Biochemist: The target is a flavodoxin from Clostridiaceae: MKKISIIYSSQSGNVEVLANEIYEGAKEAGADVTIKLVHEASKEDVLSADALAFGSPSKNNNNIDQEDLAPFLKQFELTLNENKPVVLFGSYGWDNGEFMEKFKDLMNDYSFKVIGDIAVNEAPSKEELKKSRELGKLLAK

The starting binder is a nanobody: QVQLQESGGGLVQAGGSLRLSCAASGSTVSGSVVTWYRQAPGKQREWVATMLTIGILQYASSVEGRFTLSRDNAKNTVYLQMNSLKPEDTAVYYCNLYRGYDFYWGQGTQVTVSS

Structure prediction before any mutation:
């Protein structure tokens, strides 16, 4: 059974719904899935997982959450991540989704393999929610 | 048809407590994402707290440690316990339910915190 960890930061309520859909998609595909807020996550949640999902809202300067998520992820800058598959998700208001390109670059720099992503403007549409469910299924394959 | 009814608002002095209720019909709160928002006059709607389908709770930093979410499945109701209330908590509080790719809103309940 594939082990998947979903770890995310949220401030507006929008990222939570995306995270929930990714969870449901991975669970439907038969994975052993956990979902945690970044404050509650540990290094072991990443290292022991076969695949991961990381989520963040867009913050100042079109970046991911710099208070909790970025420092948490920095723990894996020098670990052997071996192109472990990741899906990235998040929401934005003003930056037209630019934070997601930075997020992908960060994960690639840390030797994770980004296999899919979704960035939504404010509240997700029905189509975006369905895509998030499919990203969960993709992680579990 | 999904319907949500907020209740429990009112006038309270600073430092006081209130418990808001969000009662659902036409859907269940277990198996749904339930979120509280608030909106003060002339302000944008602000996220307060969320309960995920699996029971994970998340709070906005402005309310963490003071507000507590809970759920009563038998009554199909989510509660927001609000302690140590401040005048800046004054707003109309709205419950939102997410299920089946659709969002549903209540009509809101007024909370007024006097100094």
């Amino acid at each position: 059974m594939k082990k998947i960890s979903i770890i995310y930061s949220s401030q507006s309520g929008n990222v939570e719904v995306l995270a929930n859909e990714i969870y449901e998609g991975a669970k439907e595909a038969g994975a052993d899935v956990t979902i945690k807020l970044v404050h509650e996550a540990s290094k072991e949640d990443v290292l022991s997982a076969d695949a991961l999902a990381f989520g963040s809202p867009s913050k100042n300067n079109n970046n991911i959450d710099q208070e909790d998520l970025a420092p948490f992820l920095k723990q894996f800058e020098l670990t052997l991540n071996e192109n472990k598959p990741v899906v990235l998700f998040g929401s934005y208001g003003w930056d037209n989704g630019e934070f997601m390109e930075k997020f992908k670059d960060l994960m690639n720099d840390y030797s994770f393999k980004v296999i899919g992503d979704i960035a939504v403007n404010e509240a997700p549409s029905k189509e975006e929610l369905k895509k998030s469910r499919e990203l969960g299924k993709l992680l579990a394959k | 048809q999904v319907q949500l009814q907020e209740s429990g608002g009112g006038l309270v002095q600073a430092g006081g407590s209130l418990r808001l209720s969000c009662a659902a019909s036409g859907s269940t709160v277990s198996g749904s994402v339930v979120t509280w928002y608030r909106q003060a006059p002339g302000k944008q709607r602000e996220w307060v707290a969320t309960m995920l389908t699996i029971g994970i709770l998340q709070y906005a930093s402005s309310v963490e440690g003071r507000f507590t979410l809970s759920r009563d499945n038998a009554k199909n109701t989510v509660y927001l316990q609000m302690n140590s209330l401040k005048p800046e908590d004054t707003a109309v509080y709205y419950c939102n339910l997410y299920r089946g790719y659709d969002f549903y809103w209540g009509q809101g309940t007024q909370v007024t915190v006097s100094s």

Where do they meet?

Structural biologist: Mainly along the target helix running from Glu16 to Glu24. The binder's CDR2 reaches from there to target strand residues Ile35 and Leu37, while CDR3 extends to a second helix bearing Lys126, Leu129 and Lys130. Numbering is sequential along each chain, with no antibody scheme. All structures and binding effects here are computed predictions, not experimental measurements.

Biochemist: Is T50F in the binder deleterious to binding?

Structural biologist: Yes, it is predicted to be deleterious. Thr50 in CDR2 rests against target Glu16. Phenylalanine keeps that contact and adds target Tyr8, but neighbouring contacts shift, and binder Thr53 loses its hydrogen bond and packing with target Asn20. The larger ring may disturb how the loop sits. Thr50 stays.

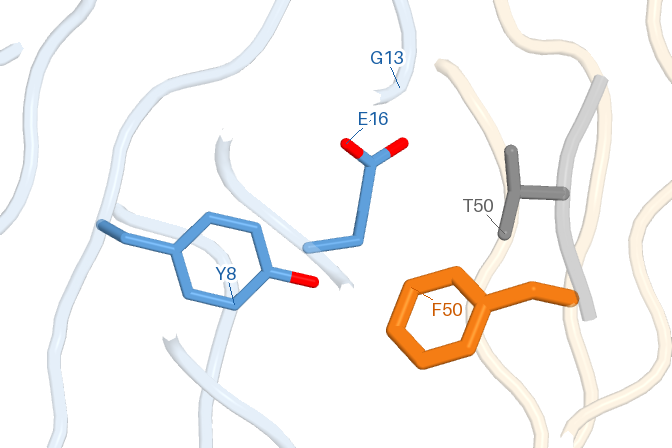
T50F near target Tyr8, Gly13 and Glu16, with the old side chain gray, the new one orange and target residues blue. Each close-up shows one of several predicted models, with close polar atoms joined by dashes; only those that persist from model to model count as bonds in the text.

Biochemist: Does Y101P strengthen the binder's hold?

Structural biologist: No, predicted binding gets much weaker. Tyr101 in CDR3 lies against target Lys126, Leu129 and Lys130, where the leucine and the lysines' hydrocarbon stems suit an aromatic ring. With proline, no reliable bound arrangement emerges. Losing the ring or constraining the backbone could each contribute.

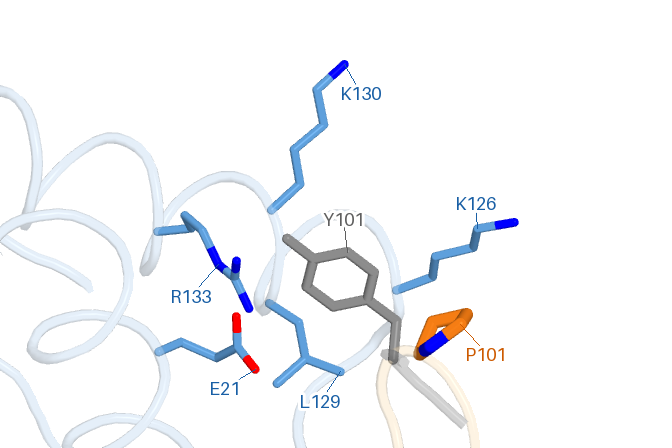
Y101P beside target Lys126, Leu129 and Lys130.

Biochemist: Should Y101D be considered a gain-of-binding variant?

Structural biologist: No, it loses a great deal of predicted binding. Aspartate might seem a match for those target lysines, but the complex becomes too uncertain to assign contacts. Both replacements remove the broad tyrosine surface, which suggests that packing matters here and a negative charge cannot replace it. The starting design remains the current lead.

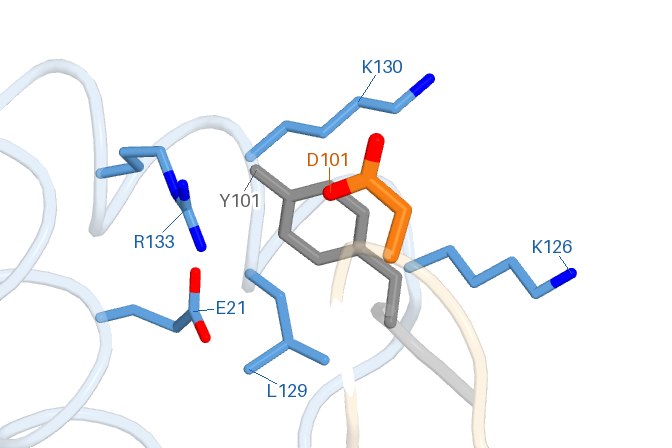
Y101D with target Lys126, Leu129, Lys130 and Arg133.

Biochemist: What is the net effect of combining G31R, I54V and I56V?

Structural biologist: A net gain in predicted binding, and all three carry forward. Binder position 31 in CDR1 has no stable target contact as either glycine or arginine. In CDR2, Val54 meets target Tyr23 as isoleucine does, while Val56 only grazes target Tyr8 and Ile35, where Ile56 sits against Ile35. These contacts don't explain the gain, and no single substitution can take the credit.

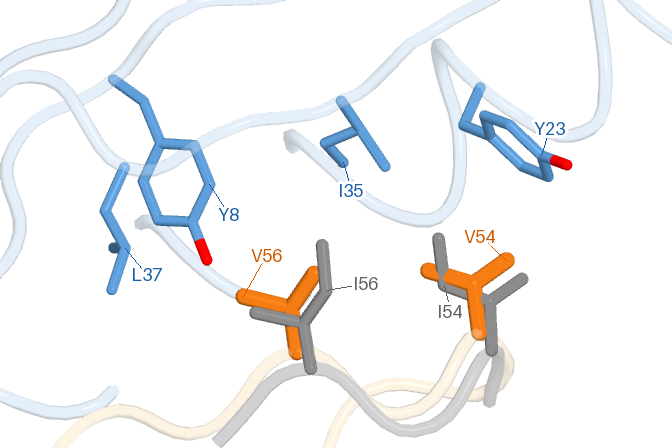
I54V and I56V near target Tyr8, Tyr23, Ile35 and Leu37.

Biochemist: Does V54L help or hurt?

Structural biologist: It hurts predicted binding. Leucine still reaches target Tyr23, but the adjacent binder residue, Thr53, loses its backbone hydrogen bond and packing with target Asn20. Valine and isoleucine both branch close to the backbone, so leucine's different shape may seat the loop less well. Val54 stays.

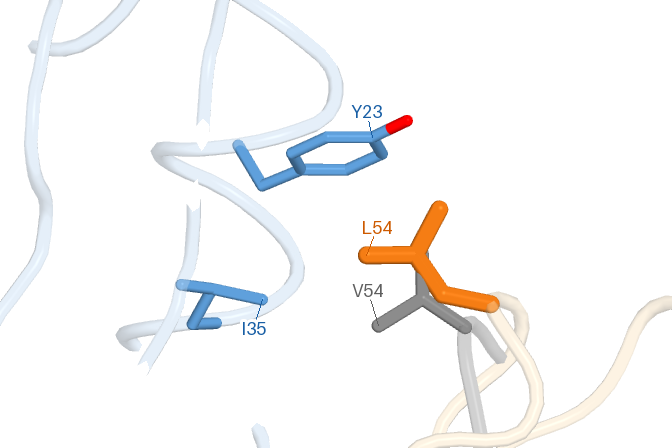
V54L beside target Tyr23 and Ile35.

Biochemist: Is L57K deleterious to binding?

Structural biologist: No, it is predicted to be advantageous, and it joins the current lead. Leucine and lysine alike only brush target Leu37 from this CDR2 position. Elsewhere, binder Val33 gains contact with target Val17. Lysine may suit a position at the rim of the interface, but its own contacts offer no clear explanation.

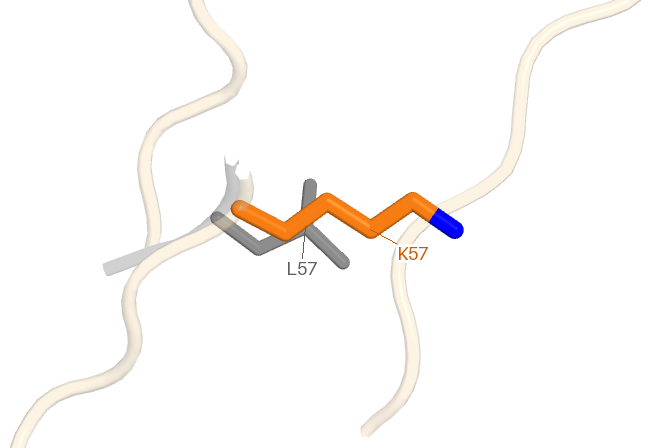
L57K in the binder, with no target residue close enough to be drawn.

Biochemist: Do L52M, Q58R and Y98R together strengthen the hold?

Structural biologist: No, modelled binding gets far weaker. In the current lead, Leu52 nestles against target Tyr8, Glu16 and Ile35. Binder Gln58 hydrogen-bonds to the backbone of target Ser10, and binder Tyr98 contacts target Val17, Glu21 and Leu129. The variant yields no dependable complex. Three interface positions change at once, so the blame cannot be divided.

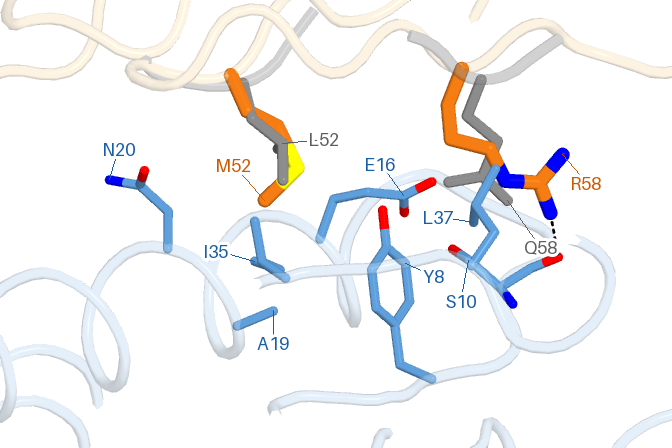
Q58R and L52M among target Tyr8, Ser10, Glu16, Asn20, Ile35 and Leu37.

Biochemist: Does L52D alone count as a gain-of-binding variant?

Structural biologist: No, it suffers a large predicted loss. Leucine bridges the target's helix and strands, whereas with aspartate the binder cannot be placed with confidence. A likely reason is that a charged group is costly to bury against target Tyr8 and Ile35, especially beside the negative charge of Glu16.

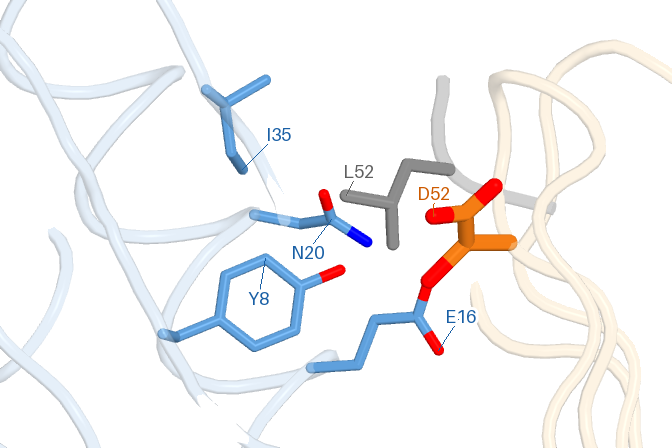
L52D with target Tyr8, Glu16, Asn20 and Ile35.

Biochemist: What is the net effect of putting Y98N into the current lead?

Structural biologist: A large net loss in predicted binding. Tyr98 in CDR3 spans both target helices, covering Val17, Glu21 and Leu129 and hydrogen-bonding to Glu21. Asparagine loses that bond and only skims Val17 and Leu129. Binder Val33 also loses target Val17, and binder Tyr101 loses target Glu21. The short amide seems to lack the reach and surface needed here, so Tyr98 stays.

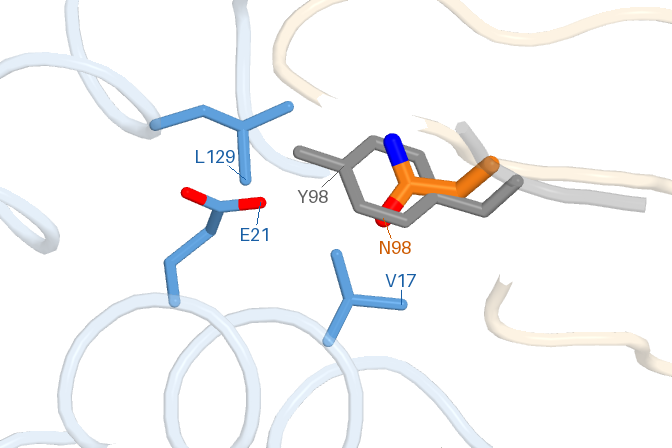
Y98N near target Val17, Glu21 and Leu129.

Biochemist: Does Q58S help or hurt?

Structural biologist: It helps predicted binding, and Ser58 enters the current lead. Glutamine lies against target Ser10, Glu16 and Leu37, with a hydrogen bond to the Ser10 backbone. Serine keeps Leu37 and bonds to Glu16 instead, while binder Val56 gains packing against target Ile35. A hydroxyl is a good partner for a carboxylate, and the smaller side chain may let CDR2 settle closer.

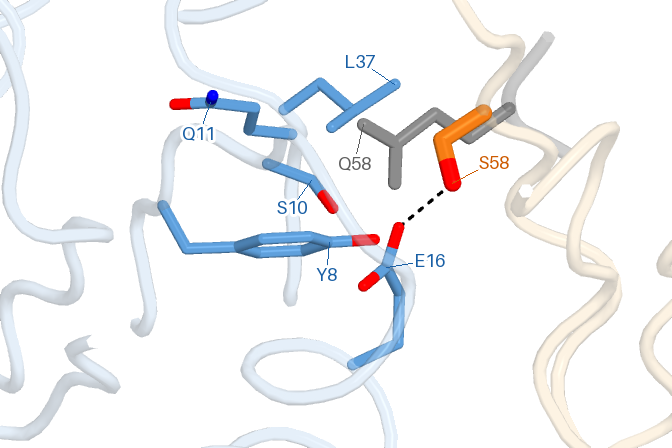
Q58S beside target Ser10, Glu16 and Leu37.

Biochemist: Is S58K deleterious, then?

Structural biologist: Yes, in the prediction it is. Lysine retains contact with target Leu37 but loses the hydrogen bond to Glu16, and no salt bridge replaces it. Binder Leu52 also loses target Asn20. Lysine is probably too long to position its charge where the serine hydroxyl sits.

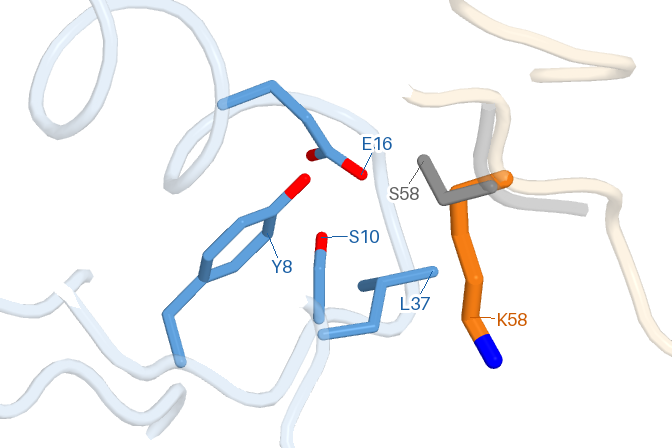
S58K with target Tyr8, Ser10, Glu16 and Leu37.

Biochemist: Does V56L strengthen the hold on the target?

Structural biologist: No, predicted binding stays roughly where it is. Valine contacts target Ile35 and Leu37, while leucine contacts Tyr8, Ile35 and Lys36. That looks like an even trade of packing along the strands, and the current lead keeps Val56.

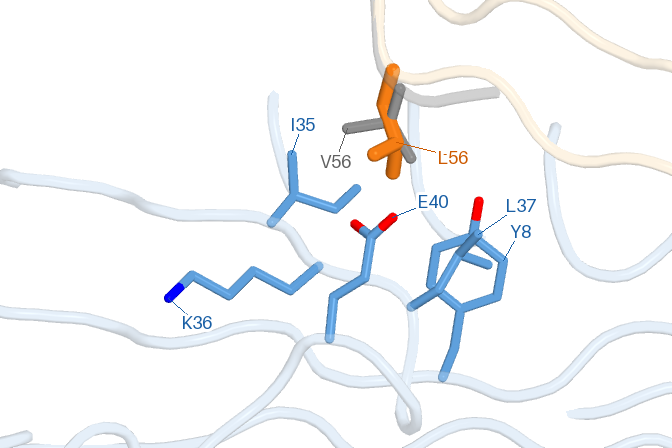
V56L near target Tyr8, Ile35, Lys36 and Leu37.

Biochemist: Should the combination of V33Y, T53N and S58T be considered a gain-of-binding variant?

Structural biologist: No, predicted binding falls sharply. In CDR1, Tyr33 keeps valine's contacts with target Val17 and Asn20, adding Glu16 and a hydrogen bond to the Val17 backbone. Binder Thr58 preserves the bond to target Glu16. However, binder Asn53 keeps only the bond to target Glu24, giving up threonine's bonds and packing with Asn20. Binder Thr50 also loses target Glu16, and binder Leu52 loses target Tyr8 and Asn20. The new contacts apparently cannot offset the disruption in CDR2, though no one substitution can be singled out.

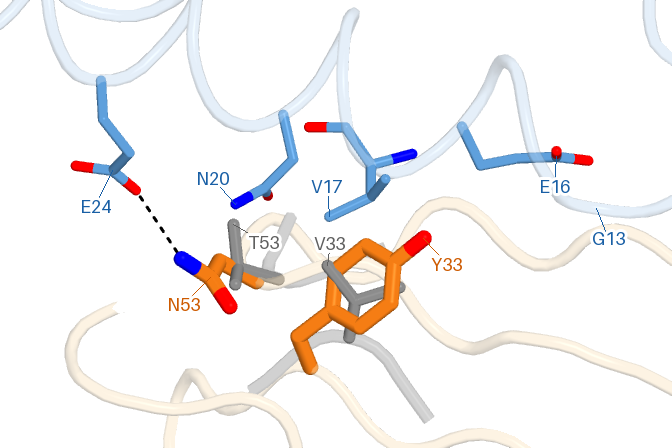
V33Y and T53N along target Glu16, Val17, Asn20 and Glu24.

Biochemist: What is the net effect of V54I?

Structural biologist: Essentially no net effect is predicted, so Val54 stays. Isoleucine keeps target Tyr23 and adds Ile35, without evident benefit. Since this restores the starting residue, it suggests that I54V contributes little to the earlier three-substitution gain, although the surrounding sequence now differs.

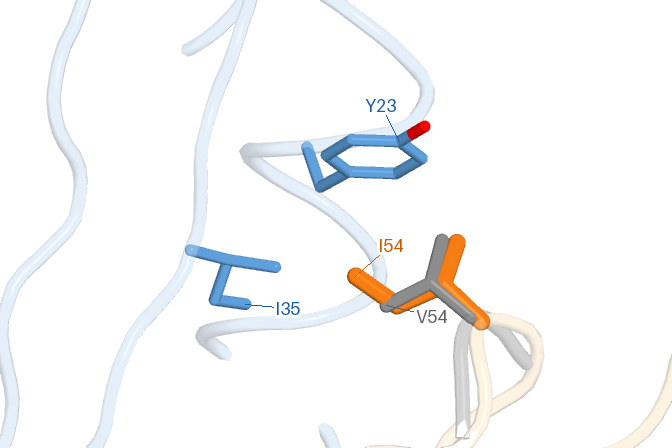
V54I beside target Tyr23 and Ile35.

Biochemist: Do V54P, V56I and S58H together help or hurt?

Structural biologist: They hurt predicted binding, and none is kept. Binder Pro54 still meets target Tyr23, while Ile56 retains target Ile35 but loses Leu37. Binder His58 stays against target Leu37 but trades the Glu16 hydrogen bond for bonding and packing with Tyr8, which binder Leu52 no longer contacts. That exchange or proline's backbone constraint could be responsible, but their effects are not separated.

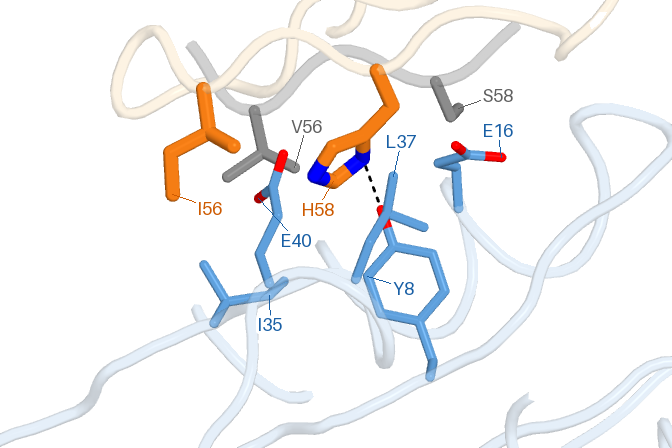
S58H and V56I near target Tyr8, Glu16, Ile35 and Leu37.

Biochemist: Which design is best overall?

Structural biologist: The one carrying G31R, I54V, I56V, L57K and Q58S: QVQLQESGGGLVQAGGSLRLSCAASGSTVSRSVVTWYRQAPGKQREWVATMLTVGVKSYASSVEGRFTLSRDNAKNTVYLQMNSLKPEDTAVYYCNLYRGYDFYWGQGTQVTVSS

It is predicted to bind far better than the starting design, and its interface is modelled with confidence.

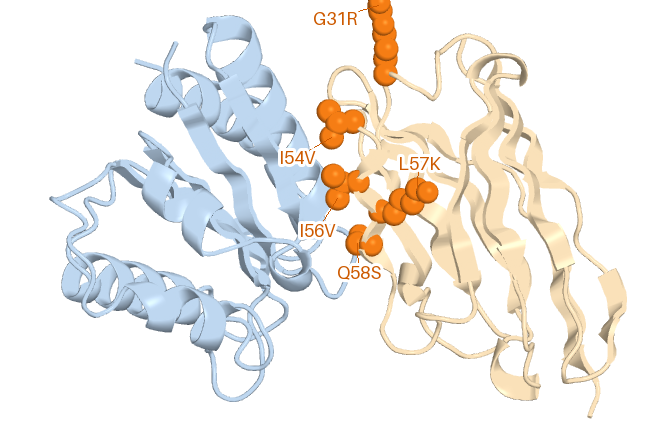
The whole final complex, with the target pale blue, the binder pale orange and side chains that differ from the start as orange spheres.

Biochemist: So what does this target want from a binder?

Structural biologist: The predictions favor tyrosines at binder positions 98 and 101, covering the target surface around Glu21 and Leu129, and hydrophobic Leu52 against target Tyr8 and Ile35. They also favor small hydroxyl-bearing residues in CDR2: Thr50 and Ser58 at target Glu16, and probably Thr53 at target Asn20 and Glu24. Valine or isoleucine suits binder position 54, valine or leucine suits 56, and lysine is preferred to leucine at 57.

The modelled interface also includes binder Trp47 on the target loop from Gln11 to Gly13, binder Asp102 in a salt bridge with target Lys126, and binder Phe103 against target Val17 and Leu129, though no variant tests them.

The predictions argue against replacing either tyrosine with a small residue, putting an acid at binder position 52, or adding bulk at 50 or 58. Neither a nearby opposite charge nor an extra contact guarantees a predicted gain, especially when CDR2 loses contact with target Asn20.